The starting design was a 118-residue nanobody modelled against a Rho termination factor-like N-terminal domain-containing protein.

Target sequence: MRKYEKMNQVYTVQEGSLLEAQLIADGFEEVIEDGQIAEILATYSLSEMTLAELKALAKEKGIEGYSTKSKDELLEVLNGQI

Starting binder: EVQLQASGGGLVQPGGSLRLSCAASGITVSTYNMSWYRQAPGKQREVVATIESDGYIWYQDSVEGRFTISRDMAKNTVYLQMNSLKPEDTAVYFCNARKDFHFRSRYWGQGTQVTVSS

In silico complex, binder last:
């Protein structure tokens, strides 16, 4: 089951369902609970994240100039690789 | 029902070329972030190229300059042109579709095998 929200509306739906696809098409965003974030990051590489998602993460981490960085630049800074 | 159908794999010699196709139904490719992933035997699946819904394109360093991702809106299809192929490009290739800030709700195609060997 996955939880989706938009403004004040919240739905919990089966993953892969037609209802899930409709909620995504209508602009609902997936709700990620605190206990789920570490699991998601453990199964995902930063390279799988979109430019917008990497910028949001960089902003959260306090990285200056994040808004003008390319994906490759964001990956370098967020991974701590030189 | 959302379906992504990947095709175009095969056996090719080093230095050769292949073009992979990912035909989509149930979604419009221009409104999704479309990616090509690959998985070699015994390795984790990795993203090699992405074309984001707004047209922003990214390549993994190991394929940049050799691979080109593109999409055809009329055919609702995403392509991966693979040139100058190397043995290390041998893998099953998968296409993927997702929206920004949707980390678990994403669509996968069936894989297509690419083998680069003399």
């Amino acid at each position: 089951m996955r939880k989706y929200e938009k403004m004040n509306q919240v739905y919990t739906v089966q993953e892969g369902s037609l209802l899930e696809a409709q909620l995504i098409a209508d602009g609902f965003e997936e709700v990620i609970e605190d206990g789920q974030i570490a699991e998601i990051l453990a199964t995902y590489s930063l390279s799988e994240m979109t430019l917008a998602e990497l910028k949001a993460l960089a902003k959260e981490k306090g990285i200056e100039g994040y808004s003008t960085k390319s994906k490759d630049e964001l990956l370098e800074v967020l991974n701590g690789q030189i | 029902e959302v379906q992504l159908q990947a095709s175009g794999g095969g056996l090719v010699q080093p230095g050769g070329s292949l073009r992979l196709s990912c035909a989509a139904s149930g979604i419009t490719v221009s409104t999704y972030n479309m990616s090509w992933y690959r998985q070699a035997p015994g390795k984790q699946r990795e993203v090699v190229a992405t074309i984001e819904s707004d047209g922003y394109i990214w390549y993994q360093d190991s394929v940049e300059g050799r691979f080109t991702i593109s999409r055809d809106m009329a055919k609702n299809t995403v392509y991966l042109q693979m040139n100058s192929l190397k043995p290390e490009d041998t893998a099953v290739y998968f296409c993927n579709a997702r929206k920004d800030f949707h980390f678990r709700s994403r669509y996968w195609g069936q894989g297509t095998q690419v083998t680069v060997s003399s």

All structures and outcomes here are predictions from models, untested by experiment. Residues are numbered sequentially along each chain, not by an antibody scheme.

The binder's framework residues Tyr37 and Val47 met target Glu48, while Glu52, Tyr56 and Trp58 in CDR2 lay against a patch including target Thr50, Leu51 and Lys71. CDR3 spread over a largely acidic surface, with Arg98, Arg104 and Arg106 forming salt bridges to target Glu53, Glu30 and Glu48, respectively.

## Mutant 1: Tyr56Ile

In the model, Tyr56Ile in CDR2 seemed not to matter for binding. The tyrosine had rested against target Leu51 and Lys71 and hydrogen-bonded to the Lys71 backbone, whereas isoleucine only grazed Leu51. Those contacts were apparently dispensable, or offset by changes in CDR3. The starting design remained the running best.

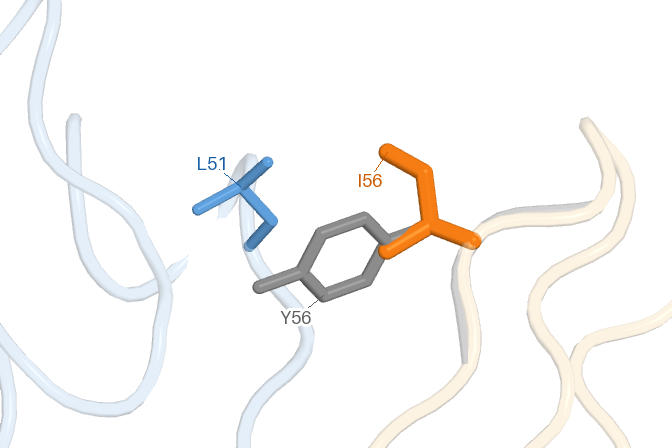
Tyr56Ile beside target Leu51, with the old side chain overlaid in gray, the new one in orange and the target in blue. Throughout, dashed lines are the polar contacts of just the one model drawn; only those that persist from model to model count as bonds in the text.

## Mutant 2: Glu52Leu

The CDR2 mutant Glu52Leu was predicted to associate far less readily than the running best. Glutamate had lain against target Thr50 and hydrogen-bonded to the backbone of Leu51. A leucine side chain cannot make that bond, a plausible cause, although the mutant could not be placed reliably.

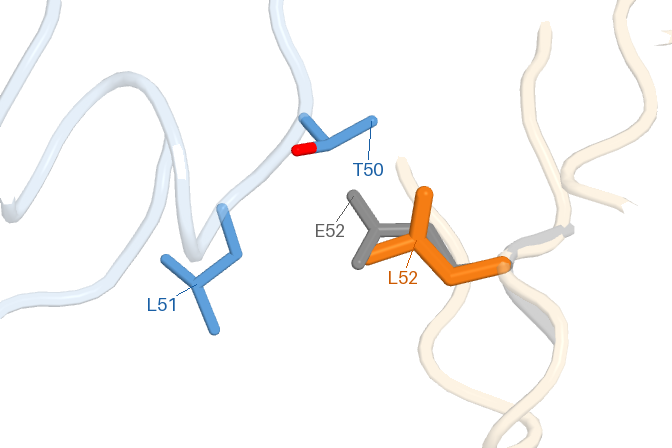
Glu52Leu laid onto the earlier pose, with target Thr50 and Leu51.

## Mutant 3: Thr50Asp and Arg106His

With Thr50Asp in CDR2 and Arg106His in CDR3, the nanobody was expected to bind far less tightly. Its own Thr50 had made no stable contact, while Arg106 had bonded to target Tyr44 and Glu48. No trustworthy pose emerged. Both swaps made the binder more negative, which may suit this acidic target poorly, but their effects could not be separated.

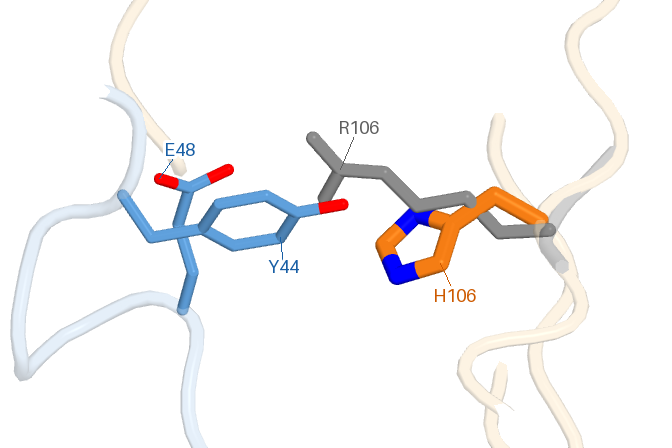
Arg106His laid onto the earlier pose, with target Tyr44 and Glu48.

## Mutant 4: His102Arg

His102Arg in CDR3 was computed to be roughly affinity-neutral. Histidine had touched target Tyr4, Ile24 and Glu29 and bonded to the Phe28 backbone. In a shifted pose, arginine instead made a backbone-to-backbone hydrogen bond with target Ile32, apparently an even trade.

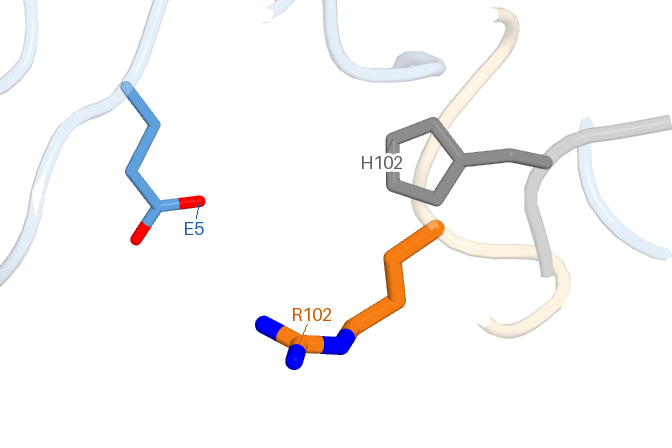
His102Arg with target Glu5, the old binder laid onto the new pose.

## Mutant 5: Asp100Ser

Asp100Ser in CDR3 seemed to help binding in the model. Aspartate had hydrogen-bonded to target Thr50, but at the price of holding a negative charge near target Glu53. Serine kept the bond without the charge, so relief of repulsion was the likely benefit. This mutant became the running best.

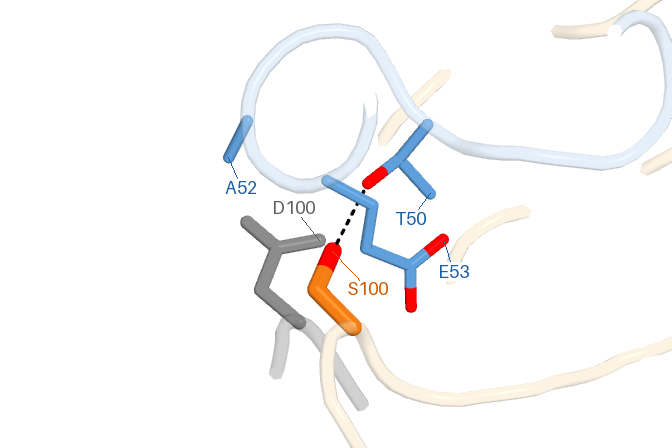
Asp100Ser with target Thr50, Ala52 and Glu53.

## Mutant 6: Tyr32Phe and His102Gln

Adding Tyr32Phe in CDR1 and His102Gln in CDR3 gave a binder predicted to associate more readily. Neither ring at position 32 made lasting contact. Glutamine gave up the histidine's packing but hydrogen-bonded to the target backbone at Ile24 as well as Phe28, a job suited to its flexible amide. Neither swap was tested alone, and both were carried forward.

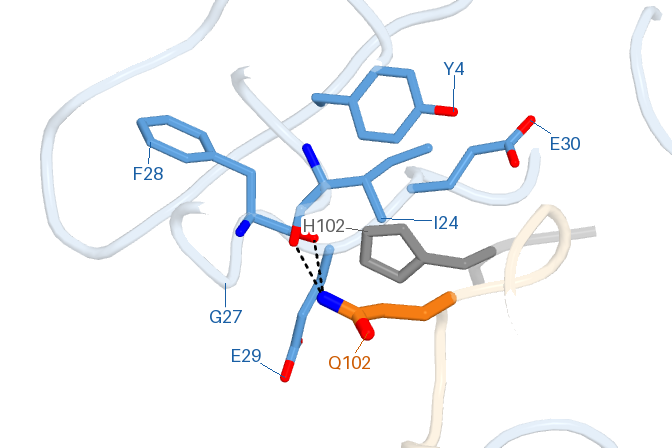
His102Gln among target Tyr4, Ile24 and Gly27 through Glu30.

## Mutant 7: Ser100Ala, Phe101Leu and Arg104Lys

The CDR3 combination of Ser100Ala, Phe101Leu and Arg104Lys was expected to bind far less tightly than the running best. Alanine lacked the hydroxyl that had bonded to target Thr50, and lysine did not retain the arginine's salt bridges to target Glu30 and Glu39. As the pose moved, leucine settled against target Ile32, Gln36 and Ile40, leaving most of the phenylalanine's partners. Any of these losses could have contributed.

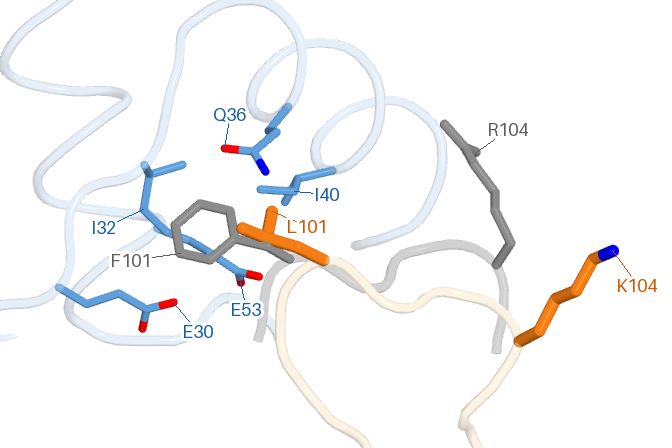
Phe101Leu and Arg104Lys with target Glu30, Ile32, Gln36, Ile40 and Glu53.

## Mutant 8: Phe101Gly

Phe101Gly alone was computed to be strongly affinity-reducing. The phenylalanine had nestled among target Glu29, Ile32, Ala52, Glu53 and Ala56. Glycine preserved the backbone hydrogen bonds to target Glu30 and Glu53 but none of the packing, suggesting that this pose depended on the ring.

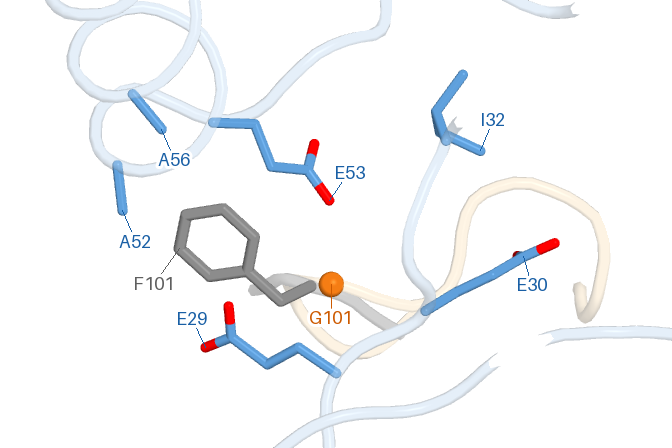
Phe101Gly with target Glu29, Glu30, Ile32, Ala52, Glu53 and Ala56.

## Mutant 9: Ser53Leu

Ser53Leu in CDR2 seemed to hurt modelled binding. Neither residue held a steady contact with the target, so there was no local explanation. The cost may have been indirect: the pose shifted, binder Phe101 lost target Glu29 and Glu30, and binder Gln102 lost its bond to target Ile24.

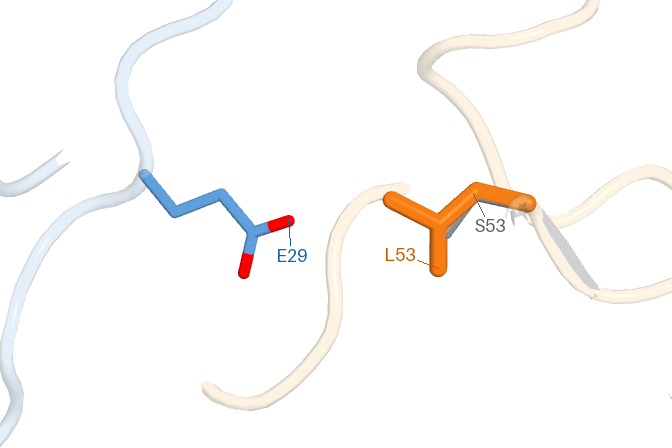
Ser53Leu with target Glu29, the old binder laid onto the new pose.

## Mutant 10: Tyr56Arg and Phe101Gly

The mutant pairing Tyr56Arg with Phe101Gly was predicted to associate far less readily. In an altered pose, arginine stayed against target Leu51 and formed a salt bridge with Glu29, but lost the tyrosine's hold on Lys71. The new charge pair apparently could not make up for the missing ring at binder position 101.

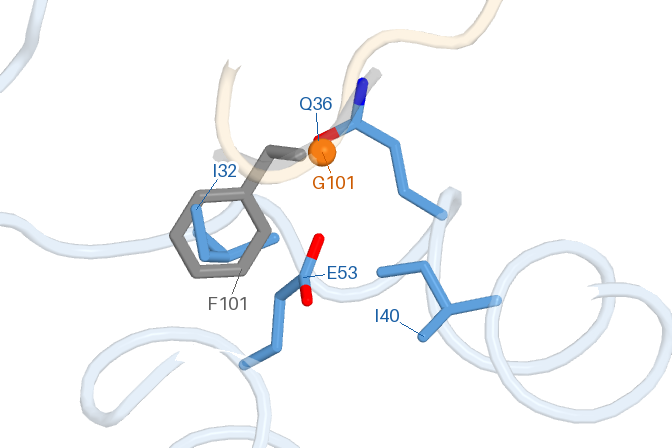
Phe101Gly in the new pose, with target Ile32, Gln36, Ile40 and Glu53.

## Mutant 11: Phe101Leu

With Phe101Leu alone, the nanobody was expected to bind far less tightly. Leucine kept only target Ile32 and Glu53 of the ring's packing partners, the pose shifted, and binder Gln102 lost both bonds to the target backbone. A smaller, branched hydrophobe seemed a poor substitute for the broad aromatic face.

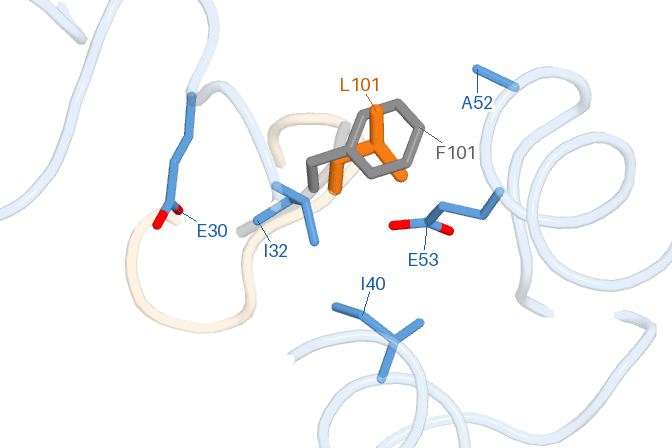
Phe101Leu with target Glu30, Ile32, Ile40, Ala52 and Glu53.

## Mutant 12: Asn33Leu, Tyr56Arg and Ser105Asn

Asn33Leu, Tyr56Arg and Ser105Asn, one in each CDR, were together computed to be strongly affinity-reducing. Leucine touched target Thr50 as asparagine had, and position 105 lost only glancing contacts. Arginine kept target Leu51 but let go of Lys71, while binder Phe101 and Gln102 also lost contacts. No single swap could be blamed.

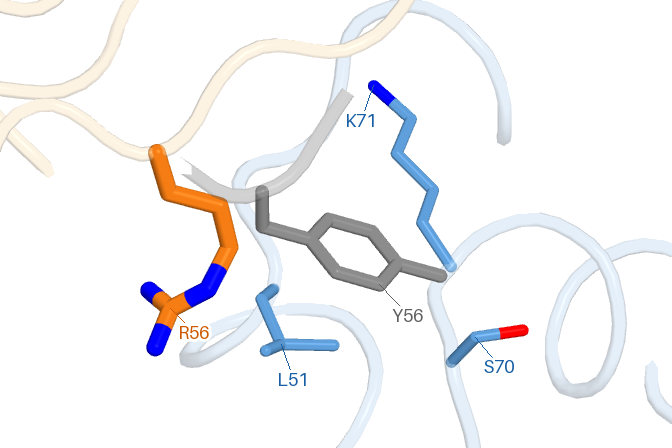
Tyr56Arg with target Leu51, Ser70 and Lys71.

## Mutant 13: Ser53Leu and Phe101Gly

Combining Ser53Leu and Phe101Gly seemed to leave predicted binding about unchanged, although each had been harmful alone. The binder repositioned so that Leu53 lay against target Arg2. Its Thr31, Asp54 and Lys99 also reached target Arg2, Ile24 and Glu15, respectively, and the Gly101 backbone bonded to target Gln36 and Glu53. Removing the ring may have allowed a pose in which the leucine was useful. The running best stayed as it was.

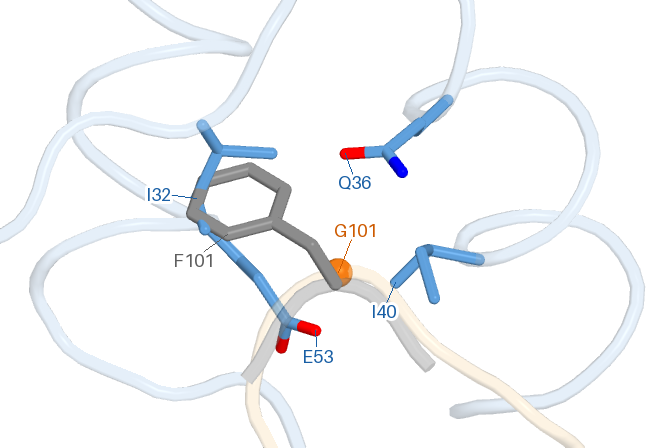
Phe101Gly with target Ile32, Gln36, Ile40 and Glu53, the old binder overlaid.

## Mutant 14: Arg104Met

The CDR3 mutant Arg104Met was predicted to associate less readily. Arginine had paired with target Glu30 and Glu39, despite sitting near the like charge of target Arg2. Methionine merely brushed Glu39, so the salt bridges were probably worth more in this pose than the repulsion cost.

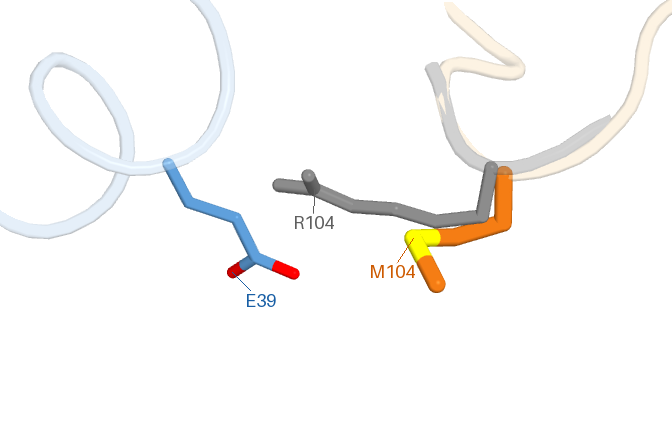
Arg104Met beside target Glu39.

## Mutant 15: Ser53Leu, Phe101Gly and Phe103Leu

With Ser53Leu, Phe101Gly and Phe103Leu together, the nanobody was expected to bind more tightly than the running best. The pose shifted, again bringing binder Leu53 and Thr31 to target Arg2. In CDR3, Phe103 had contacted target Glu30, Ile32, Ile40, Tyr44 and Glu53; leucine instead sat along the target helix at Glu39, Ile40 and Thr43, and against the adjoining Tyr44.

Only Phe103Leu distinguished this binder from mutant 13, so it supplied the advantage in that background, perhaps because leucine fitted the helical surface better. All three swaps were carried forward.

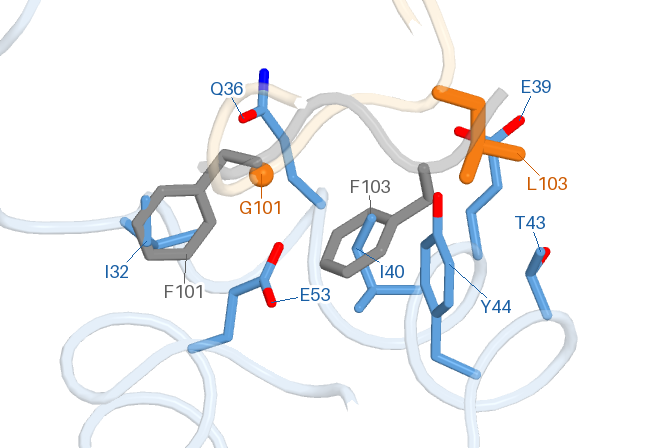
Phe103Leu and Phe101Gly with target Ile32, Gln36, Glu39, Ile40, Thr43, Tyr44 and Glu53.

## Mutant 16: Tyr56Leu and Arg106His

Tyr56Leu with Arg106His was computed to be affinity-reducing against the new running best. Leucine retained target Leu51 but lost both packing and hydrogen bonding at Lys71. Histidine only skimmed target Tyr44, to which arginine had hydrogen-bonded. Either loss, or both, could account for the decline.

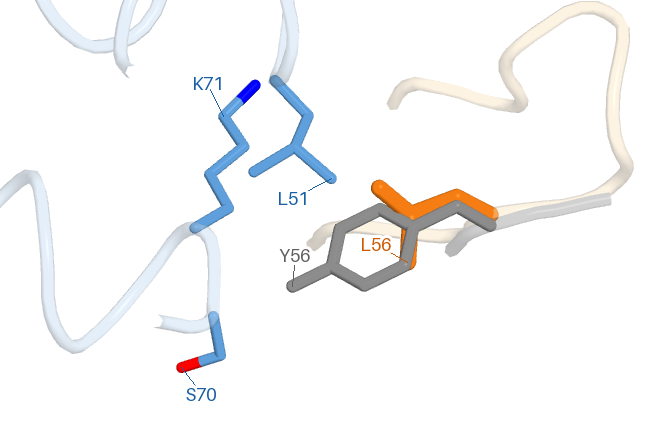
Tyr56Leu with target Leu51, Ser70 and Lys71.

## Mutant 17: Glu52Asp, Leu53Val and Arg106Lys

Glu52Asp, Leu53Val and Arg106Lys together seemed to hurt modelled binding badly. Aspartate preserved the contacts with target Thr50 and Leu51, but valine scarcely reached target Arg2 and lysine lost the bond to target Tyr44. Binder Ser100 also parted from target Thr50. Each swap conserved chemistry while shortening a side chain, which suggests that reach mattered, though not at which position.

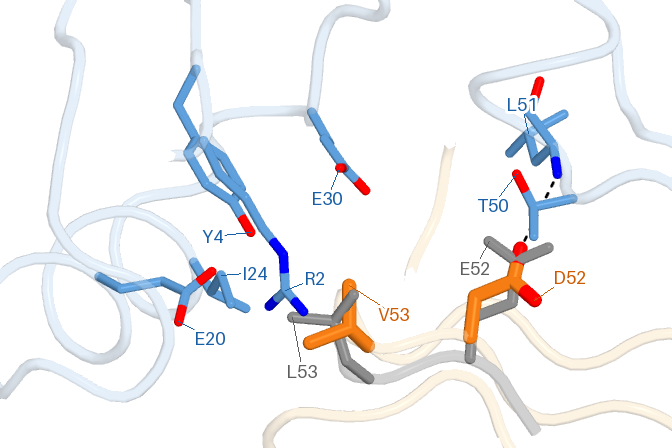
Leu53Val and Glu52Asp with target residues including Arg2, Ile24, Thr50 and Leu51.

## The final design and what the target wants

The overall best was mutant 15, carrying Tyr32Phe, Ser53Leu, Asp100Ser, Phe101Gly, His102Gln and Phe103Leu. It was predicted to bind far better than the starting design, with a confidently modelled interface.

Final binder: EVQLQASGGGLVQPGGSLRLSCAASGITVSTFNMSWYRQAPGKQREVVATIELDGYIWYQDSVEGRFTISRDMAKNTVYLQMNSLKPEDTAVYFCNARKSGQLRSRYWGQGTQVTVSS

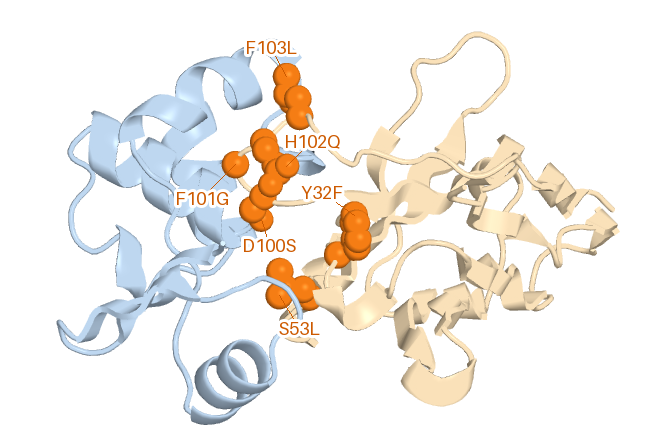
The whole final complex, with the target pale blue, the binder pale orange and side chains that differ from the start as orange spheres.

The predictions favored keeping the original framework and CDR2 footing: binder Tyr37 and Val47 at target Glu48, binder Trp58 at target Lys71, Asp72 and Leu75, and a hydrogen-bond acceptor at binder position 52 for the target's Leu51 backbone. At binder position 56, tyrosine alone among the residues tried reached target Lys71, although isoleucine was tolerated in the starting design.

In CDR3, they favored a small, neutral hydroxyl at position 100, bonding to target Thr50 without repelling Glu53, and retained the long arginines at 98 and 106 for target Glu53 and Tyr44. Other preferences depended on the pose. The earlier arrangement wanted an aromatic ring at binder position 101 and arginine at 104. The final one wanted glycine at 101 together with leucines at 53 and 103, lying against target Arg2 and the helix around target Ile40; binder Gln102 and Arg104 no longer made steady contacts.

The models argued against extra negative charge near the target's acidic residues, leucine at binder position 52, and shortening several contacting side chains at once. They also disfavored removing the binder's Phe101 ring unless Leu53 came with the change, so those two positions are best judged as a pair.